# Changes to a nanobody against a bleomycin resistance protein

The target was the bleomycin resistance protein from Nocardia, or possibly one domain of it.

Target sequence: MAAESSNLSAPVPILRIFDVAKAYEFYRDYLGFTVDWEHRFEPGLPLYAQVSRAAATLHLSEHHGDGTPGTTLWIAVDDIGALHAELASKQYGFARPGAPEDGPGGPGFEVTDPFGNTLRFAQPE

Starting nanobody, numbered sequentially along the chain: QWQLVESGGGLVQAGGSLRLSCTASGRTAILYADGWYRQTAGNEREWVAFITFTGNTYYADSVKGRFTISRDNAKNTVYLQMNSLKPEDTAVYYCARTEYSGGDKELLEYWGQGTPVTVSS

All structures and outcomes described here were computed, and none was measured in an experiment.

## Step 1: L to R at position 31

Binder residue L31, in CDR1, made only glancing contact with target I14, Y48 and H59. When it was changed to R, predicted binding became much weaker, and the starting sequence remained the working design. The variant could not be placed reliably on the target, so its contacts were unknown. A long, charged side chain may have been hard to accommodate beside this partly hydrophobic patch.

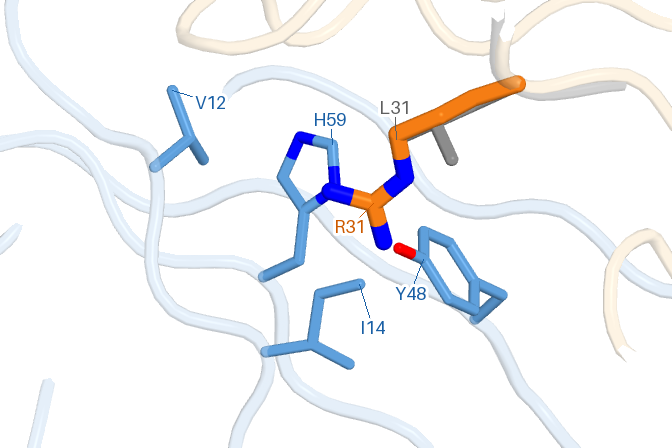
L to R at position 31, overlaid on the earlier design's pose, with the old side chain in gray, the new one in orange and target V12, I14, Y48 and H59 in blue. These views use one predicted model apiece and draw its polar contacts as dashes; the text follows the consensus of the predictions, so the two can differ.

## Step 2: T to N at position 52

In CDR2, binder T52 rested against target H63. Changing it to N left predicted affinity about the same, and the change was not kept. N52 formed a hydrogen bond to H63 in place of the packing contact, apparently trading one modest interaction for another of similar value.

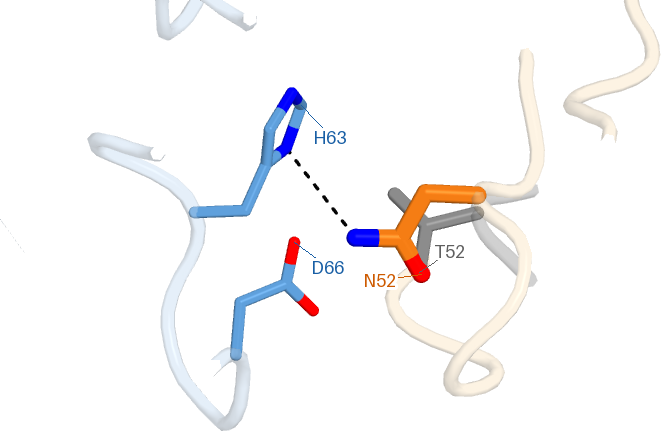
T to N at position 52, with target H63 and D66.

## Step 3: G to L at position 102

Binder G102, in CDR3, lay just within reach of target V12, Q50 and H59. With L here, the nanobody was predicted to bind more weakly, so G was retained.

L102 made contact with target V12, and binder S101 gained a backbone hydrogen bond to target W37. However, binder D104 lost its backbone bond to target Q50, and binder F53 lost contact with target D66. Making room for leucine probably shifted the loop at a cost greater than the gain.

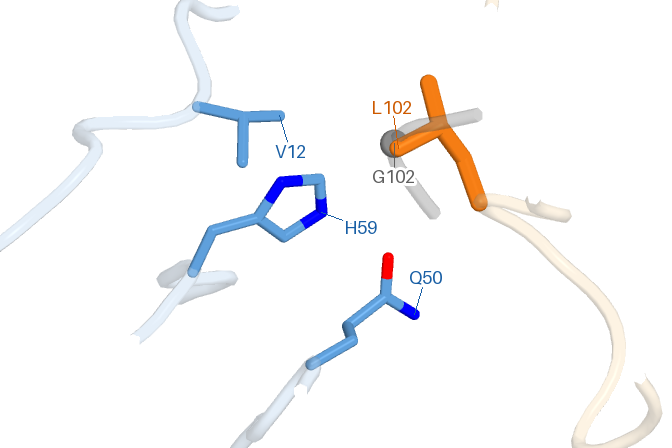
G to L at position 102, with target V12, Q50 and H59.

## Step 4: T to W at position 52

Binder T52, whose one packing partner was target H63, was next changed to W. Predicted affinity was much higher, and this variant became the working design.

The indole ring lay against target F41, Y48, H63 and D66 and formed a hydrogen bond to D66. Two other hydrogen bonds disappeared, from binder T54 to target D66 and from binder Y58 to target H63. Tryptophan seemed to outweigh these losses by filling an aromatic-lined space that threonine had left open, while giving D66 a new partner.

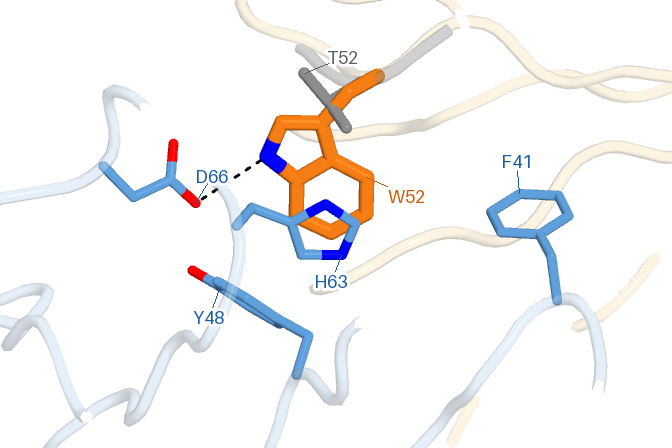
T to W at position 52, with target F41, Y48, H63 and D66.

## Step 5: T to V at position 98

Binder T98, in CDR3, sat against target H39. The change to V replaced its hydroxyl with a methyl group. Predicted binding was stronger, and V98 joined W52 in the working design. Valine kept the contact with H39 and added one with target F41. Because the two side chains are similar in shape, the gain probably came from presenting a nonpolar surface to the phenyl ring.

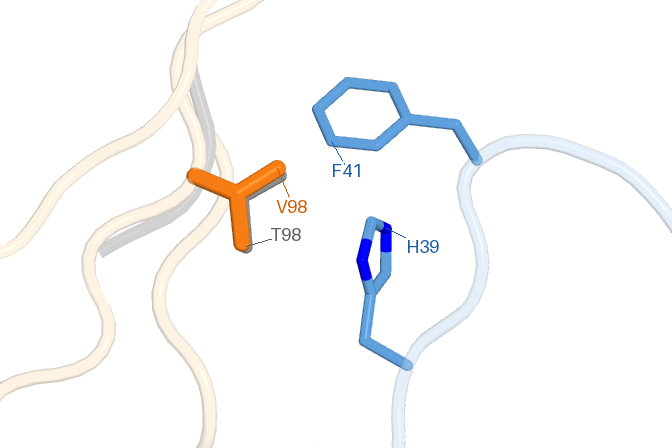
T to V at position 98, with target H39 and F41.

## Step 6: L to P at position 107

Later in CDR3, binder L107 leaned on target W37 and H39. Changing it to P made the design less likely to bind, by the model, and L stayed.

P107 touched the same two residues, but the backbone hydrogen bond to target W37 passed from binder D104 to K105. Packing was also lost between binder Y37 and target F41, and between binder F53 and target Y48. Proline's restricted backbone may have reshaped the loop and disturbed the wider fit.

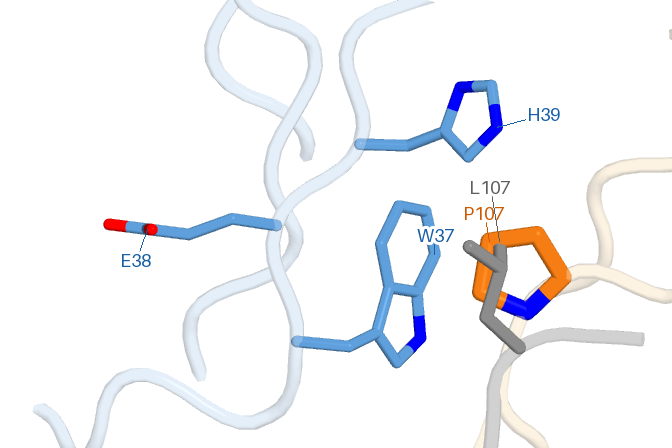
L to P at position 107, with target W37, E38 and H39.

## Step 7: F to Y at position 50

The ring of binder F50, in CDR2, sat among target F41, L45 and H63. The variant with Y was predicted to bind more tightly, and Y50 was carried forward with W52 and V98.

Tyrosine preserved all three contacts and added a hydrogen bond to target H63, against which binder Y58 also gained packing. The likely benefit was a new polar interaction obtained without giving up any aromatic contact.

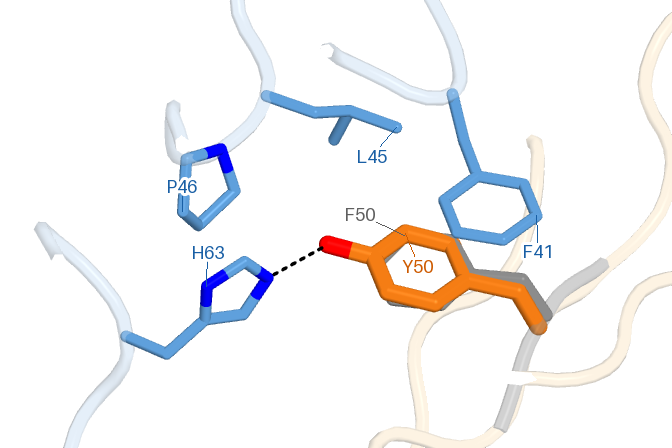
F to Y at position 50, with target F41, L45, P46 and H63.

## Step 8: K to R at position 105

Binder K105 lay against target D36, forming a salt bridge with it and a hydrogen bond with target S52. The change to R made little difference to predicted binding, and K was retained. Arginine reproduced all of these interactions, suggesting that either long, positively charged side chain could serve here.

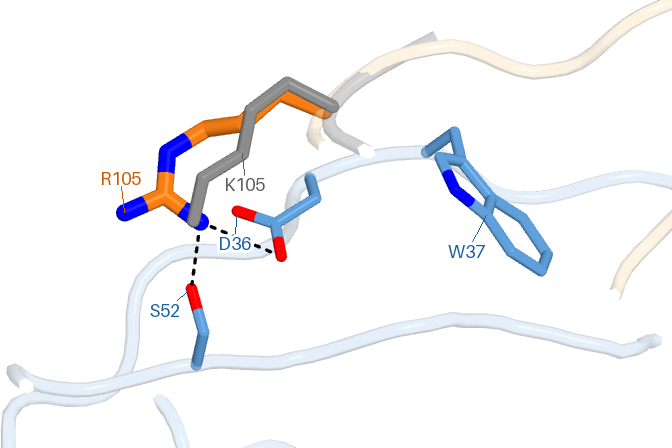
K to R at position 105, with target D36, W37 and S52.

## Step 9: Y to S at position 50

Binder Y50, which contacted target F41, L45 and H63 and hydrogen-bonded to the last, was changed to S. Predicted affinity was lower, so the working design kept Y.

S50 reached only target F41. Binder W52 and Y58 picked up contacts with F41, and Y58 also with target L45, but binder Y37 and V98 lost their hold on F41. Although serine offered a hydroxyl, it was presumably too short to reach H63, and its neighbors could not fully replace the missing ring.

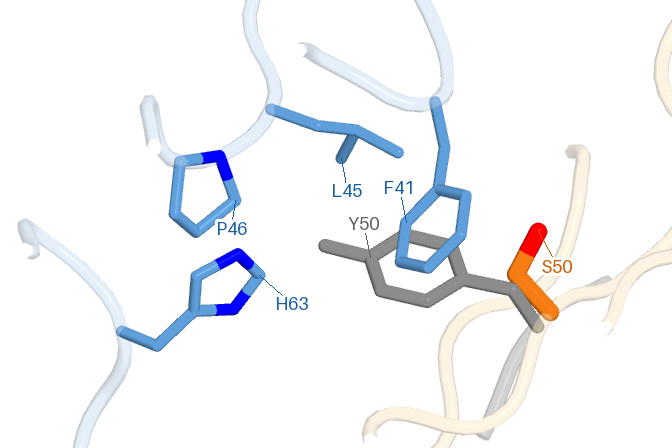
Y to S at position 50, with target F41, L45, P46 and H63.

## Step 10: Y to N at position 100

In CDR3, binder Y100 nestled among target W37, H39 and Y48, with a hydrogen bond to H39. Changing it to N made predicted binding far weaker, and the change was discarded. N100 merely grazed target Y48 and H59, and the hydrogen bond from binder Y50 to target H63 was lost as well. The small amide apparently could not span the space between the target's rings.

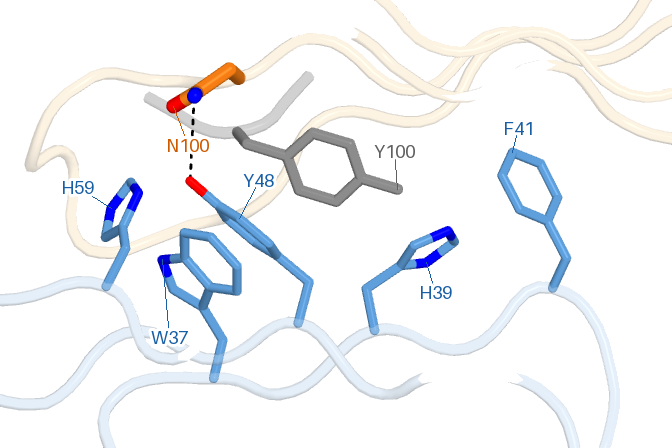
Y to N at position 100, with target W37, H39, F41, Y48 and H59.

## Step 11: S to T at position 101

Binder S101 had only slight contact with target W37, Q50 and H59. With T in its place, the design was about as likely to bind, by the model, and S was kept. Threonine brushed the same three residues, so its extra methyl group seemed to find nothing to engage.

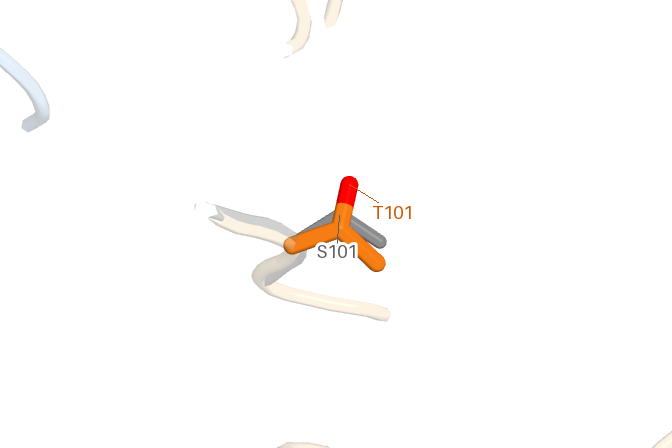
S to T at position 101, with no target residue near enough to be drawn.

## Step 12: E to L at position 106

Binder E106, which lightly touched target W37, was changed to L. Predicted affinity was essentially unchanged, and the working design stayed as it was. Leucine's contact with W37 was just as marginal. The side chain was probably too peripheral for the choice between charged and hydrophobic to matter.

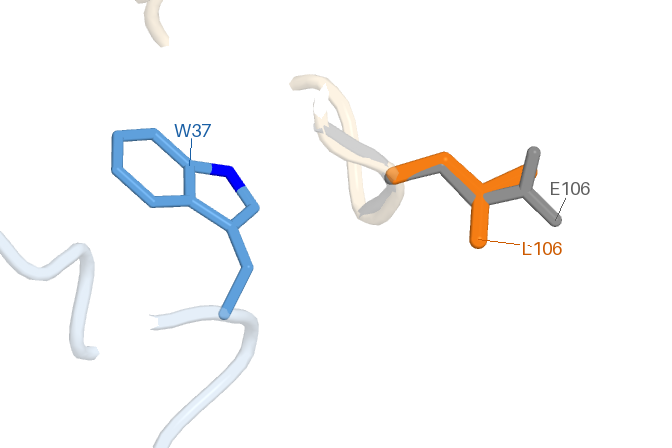
E to L at position 106, with target W37.

## Step 13: W to R at position 52

In the working design, binder W52 contacted target Y48, H63 and D66 and donated a hydrogen bond to D66. The variant with R was predicted to bind more weakly and was set aside.

R52 formed a salt bridge with target D66 and both touched and hydrogen-bonded to H63, but it did not pack against Y48. Binder F53, Y58 and V98 also lost contact with target Y48, P46 and F41, respectively. A complementary charge appeared to be an incomplete substitute for the broad indole surface.

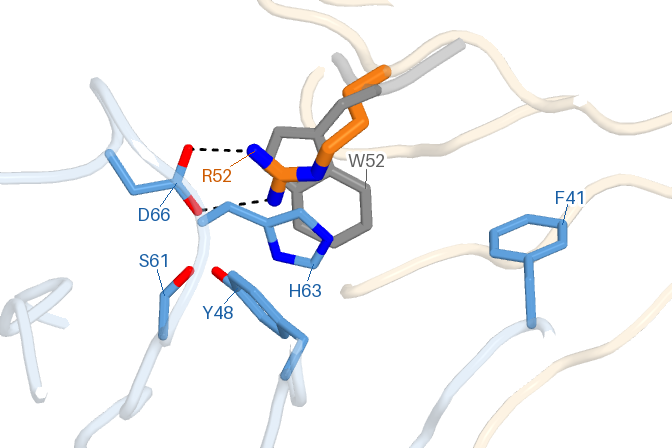
W to R at position 52, with target F41, Y48, S61, H63 and D66.

## Step 14: G to S at position 103

Binder G103 made a backbone hydrogen bond to target Q50. After the change to S, predicted binding was about as strong as before, and G remained. S103 had no consistent contact with the target. The lost bond may have contributed little, perhaps because binder D104 also bonded to Q50.

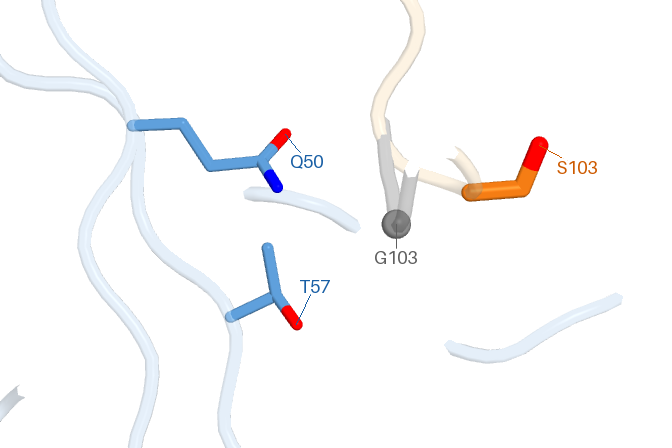
G to S at position 103, with target Q50 and T57.

## Step 15: D to L at position 104

Binder D104 formed backbone hydrogen bonds to target W37 and Q50. Changing it to L had no clear effect on predicted affinity, and the change was not adopted. L104 made both bonds too. Since these came from the main chain, the identity of the side chain probably mattered little.

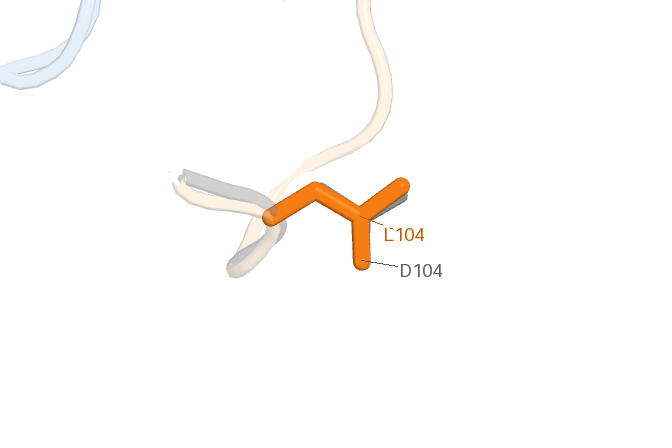
D to L at position 104, with no target residue near enough to be drawn.

## Step 16: Y to V at position 100

Binder Y100, in contact with target W37, H39 and Y48 and hydrogen-bonded to H39, was this time changed to V. Predicted affinity was much lower, and Y was retained.

Valine still touched target W37 and Y48 but lost H39. Binder Y50 moved its packing and hydrogen bond from target H63 to H39, binder W52 also met H39, and binder V98 lost target F41. Together with step 10, this suggested that neither a small polar group nor a small hydrophobic one could match tyrosine's reach and bonding.

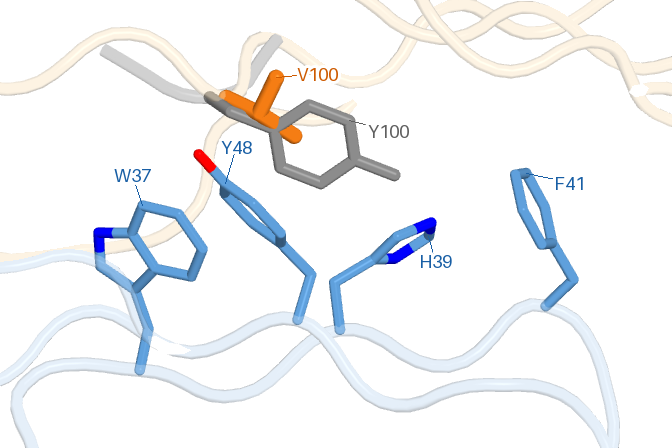
Y to V at position 100, with target W37, H39, F41 and Y48.

## Step 17: W to H at position 52

Binder W52, lying against target Y48, H63 and D66 with a hydrogen bond to D66, was changed to H. By the model, this variant was far less likely to bind, and W stayed.

H52 kept the hydrogen bond and the contacts with Y48 and H63, losing only the packing against D66. Binder Y58 gained contact with target L45 and a hydrogen bond to target H63. The smaller ring may have filled the space poorly, but the contacts alone did not explain so large a drop.

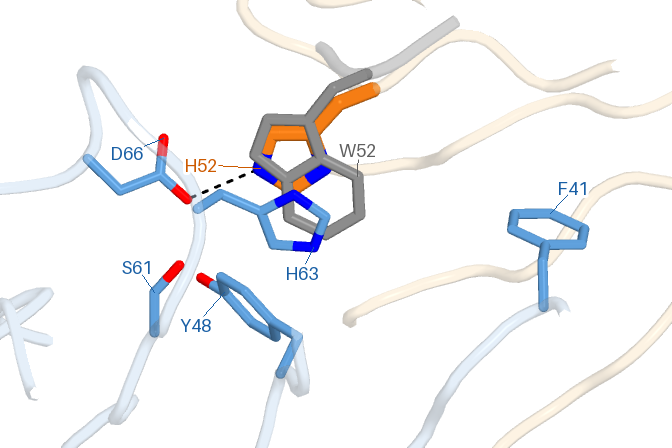
W to H at position 52, with target F41, Y48, S61, H63 and D66.

## The final design

The best design overall carried three changes: T to W at position 52, T to V at position 98 and F to Y at position 50. Its predicted binding was much stronger than that of the starting nanobody, and its interface was modelled with confidence.

Final sequence: QWQLVESGGGLVQAGGSLRLSCTASGRTAILYADGWYRQTAGNEREWVAYIWFTGNTYYADSVKGRFTISRDNAKNTVYLQMNSLKPEDTAVYYCARVEYSGGDKELLEYWGQGTPVTVSS

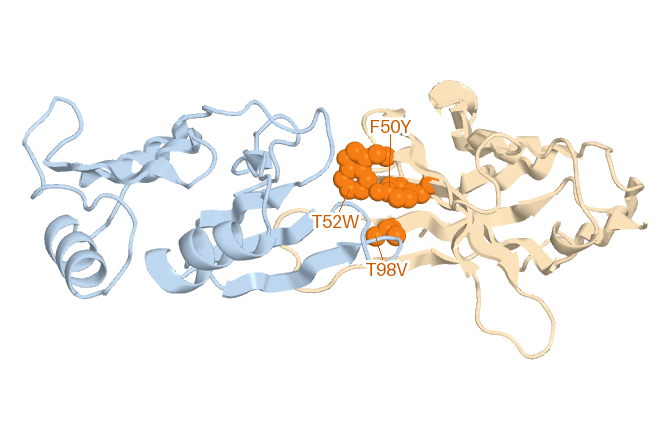
The final complex, with the target in pale blue, the binder in pale orange and the changed side chains as orange spheres.

## What the predictions favored for this target

The predictions favored large aromatic side chains set against the target's own rings, each also supplying a hydrogen bond. In the binder, these were W52 bonding to target D66, Y50 to target H63 and Y100 to target H39. Nonpolar V was preferred to T at binder position 98, beside target F41, while K and R served about equally at position 105, opposite target D36. Binder A33, Y37, W47, F53, N56, Y58 and E109 also contacted the target, but their preferences were not tested.

Binder positions 101, 103, 104 and 106, with marginal or backbone contacts, each tolerated the one change tried without benefit. The changes to avoid, by the model, were R at position 31, bulky L in place of G102, and P in place of L107. Above all, the predictions favored keeping Y50, W52 and Y100 over the smaller or charged side chains tried in their place.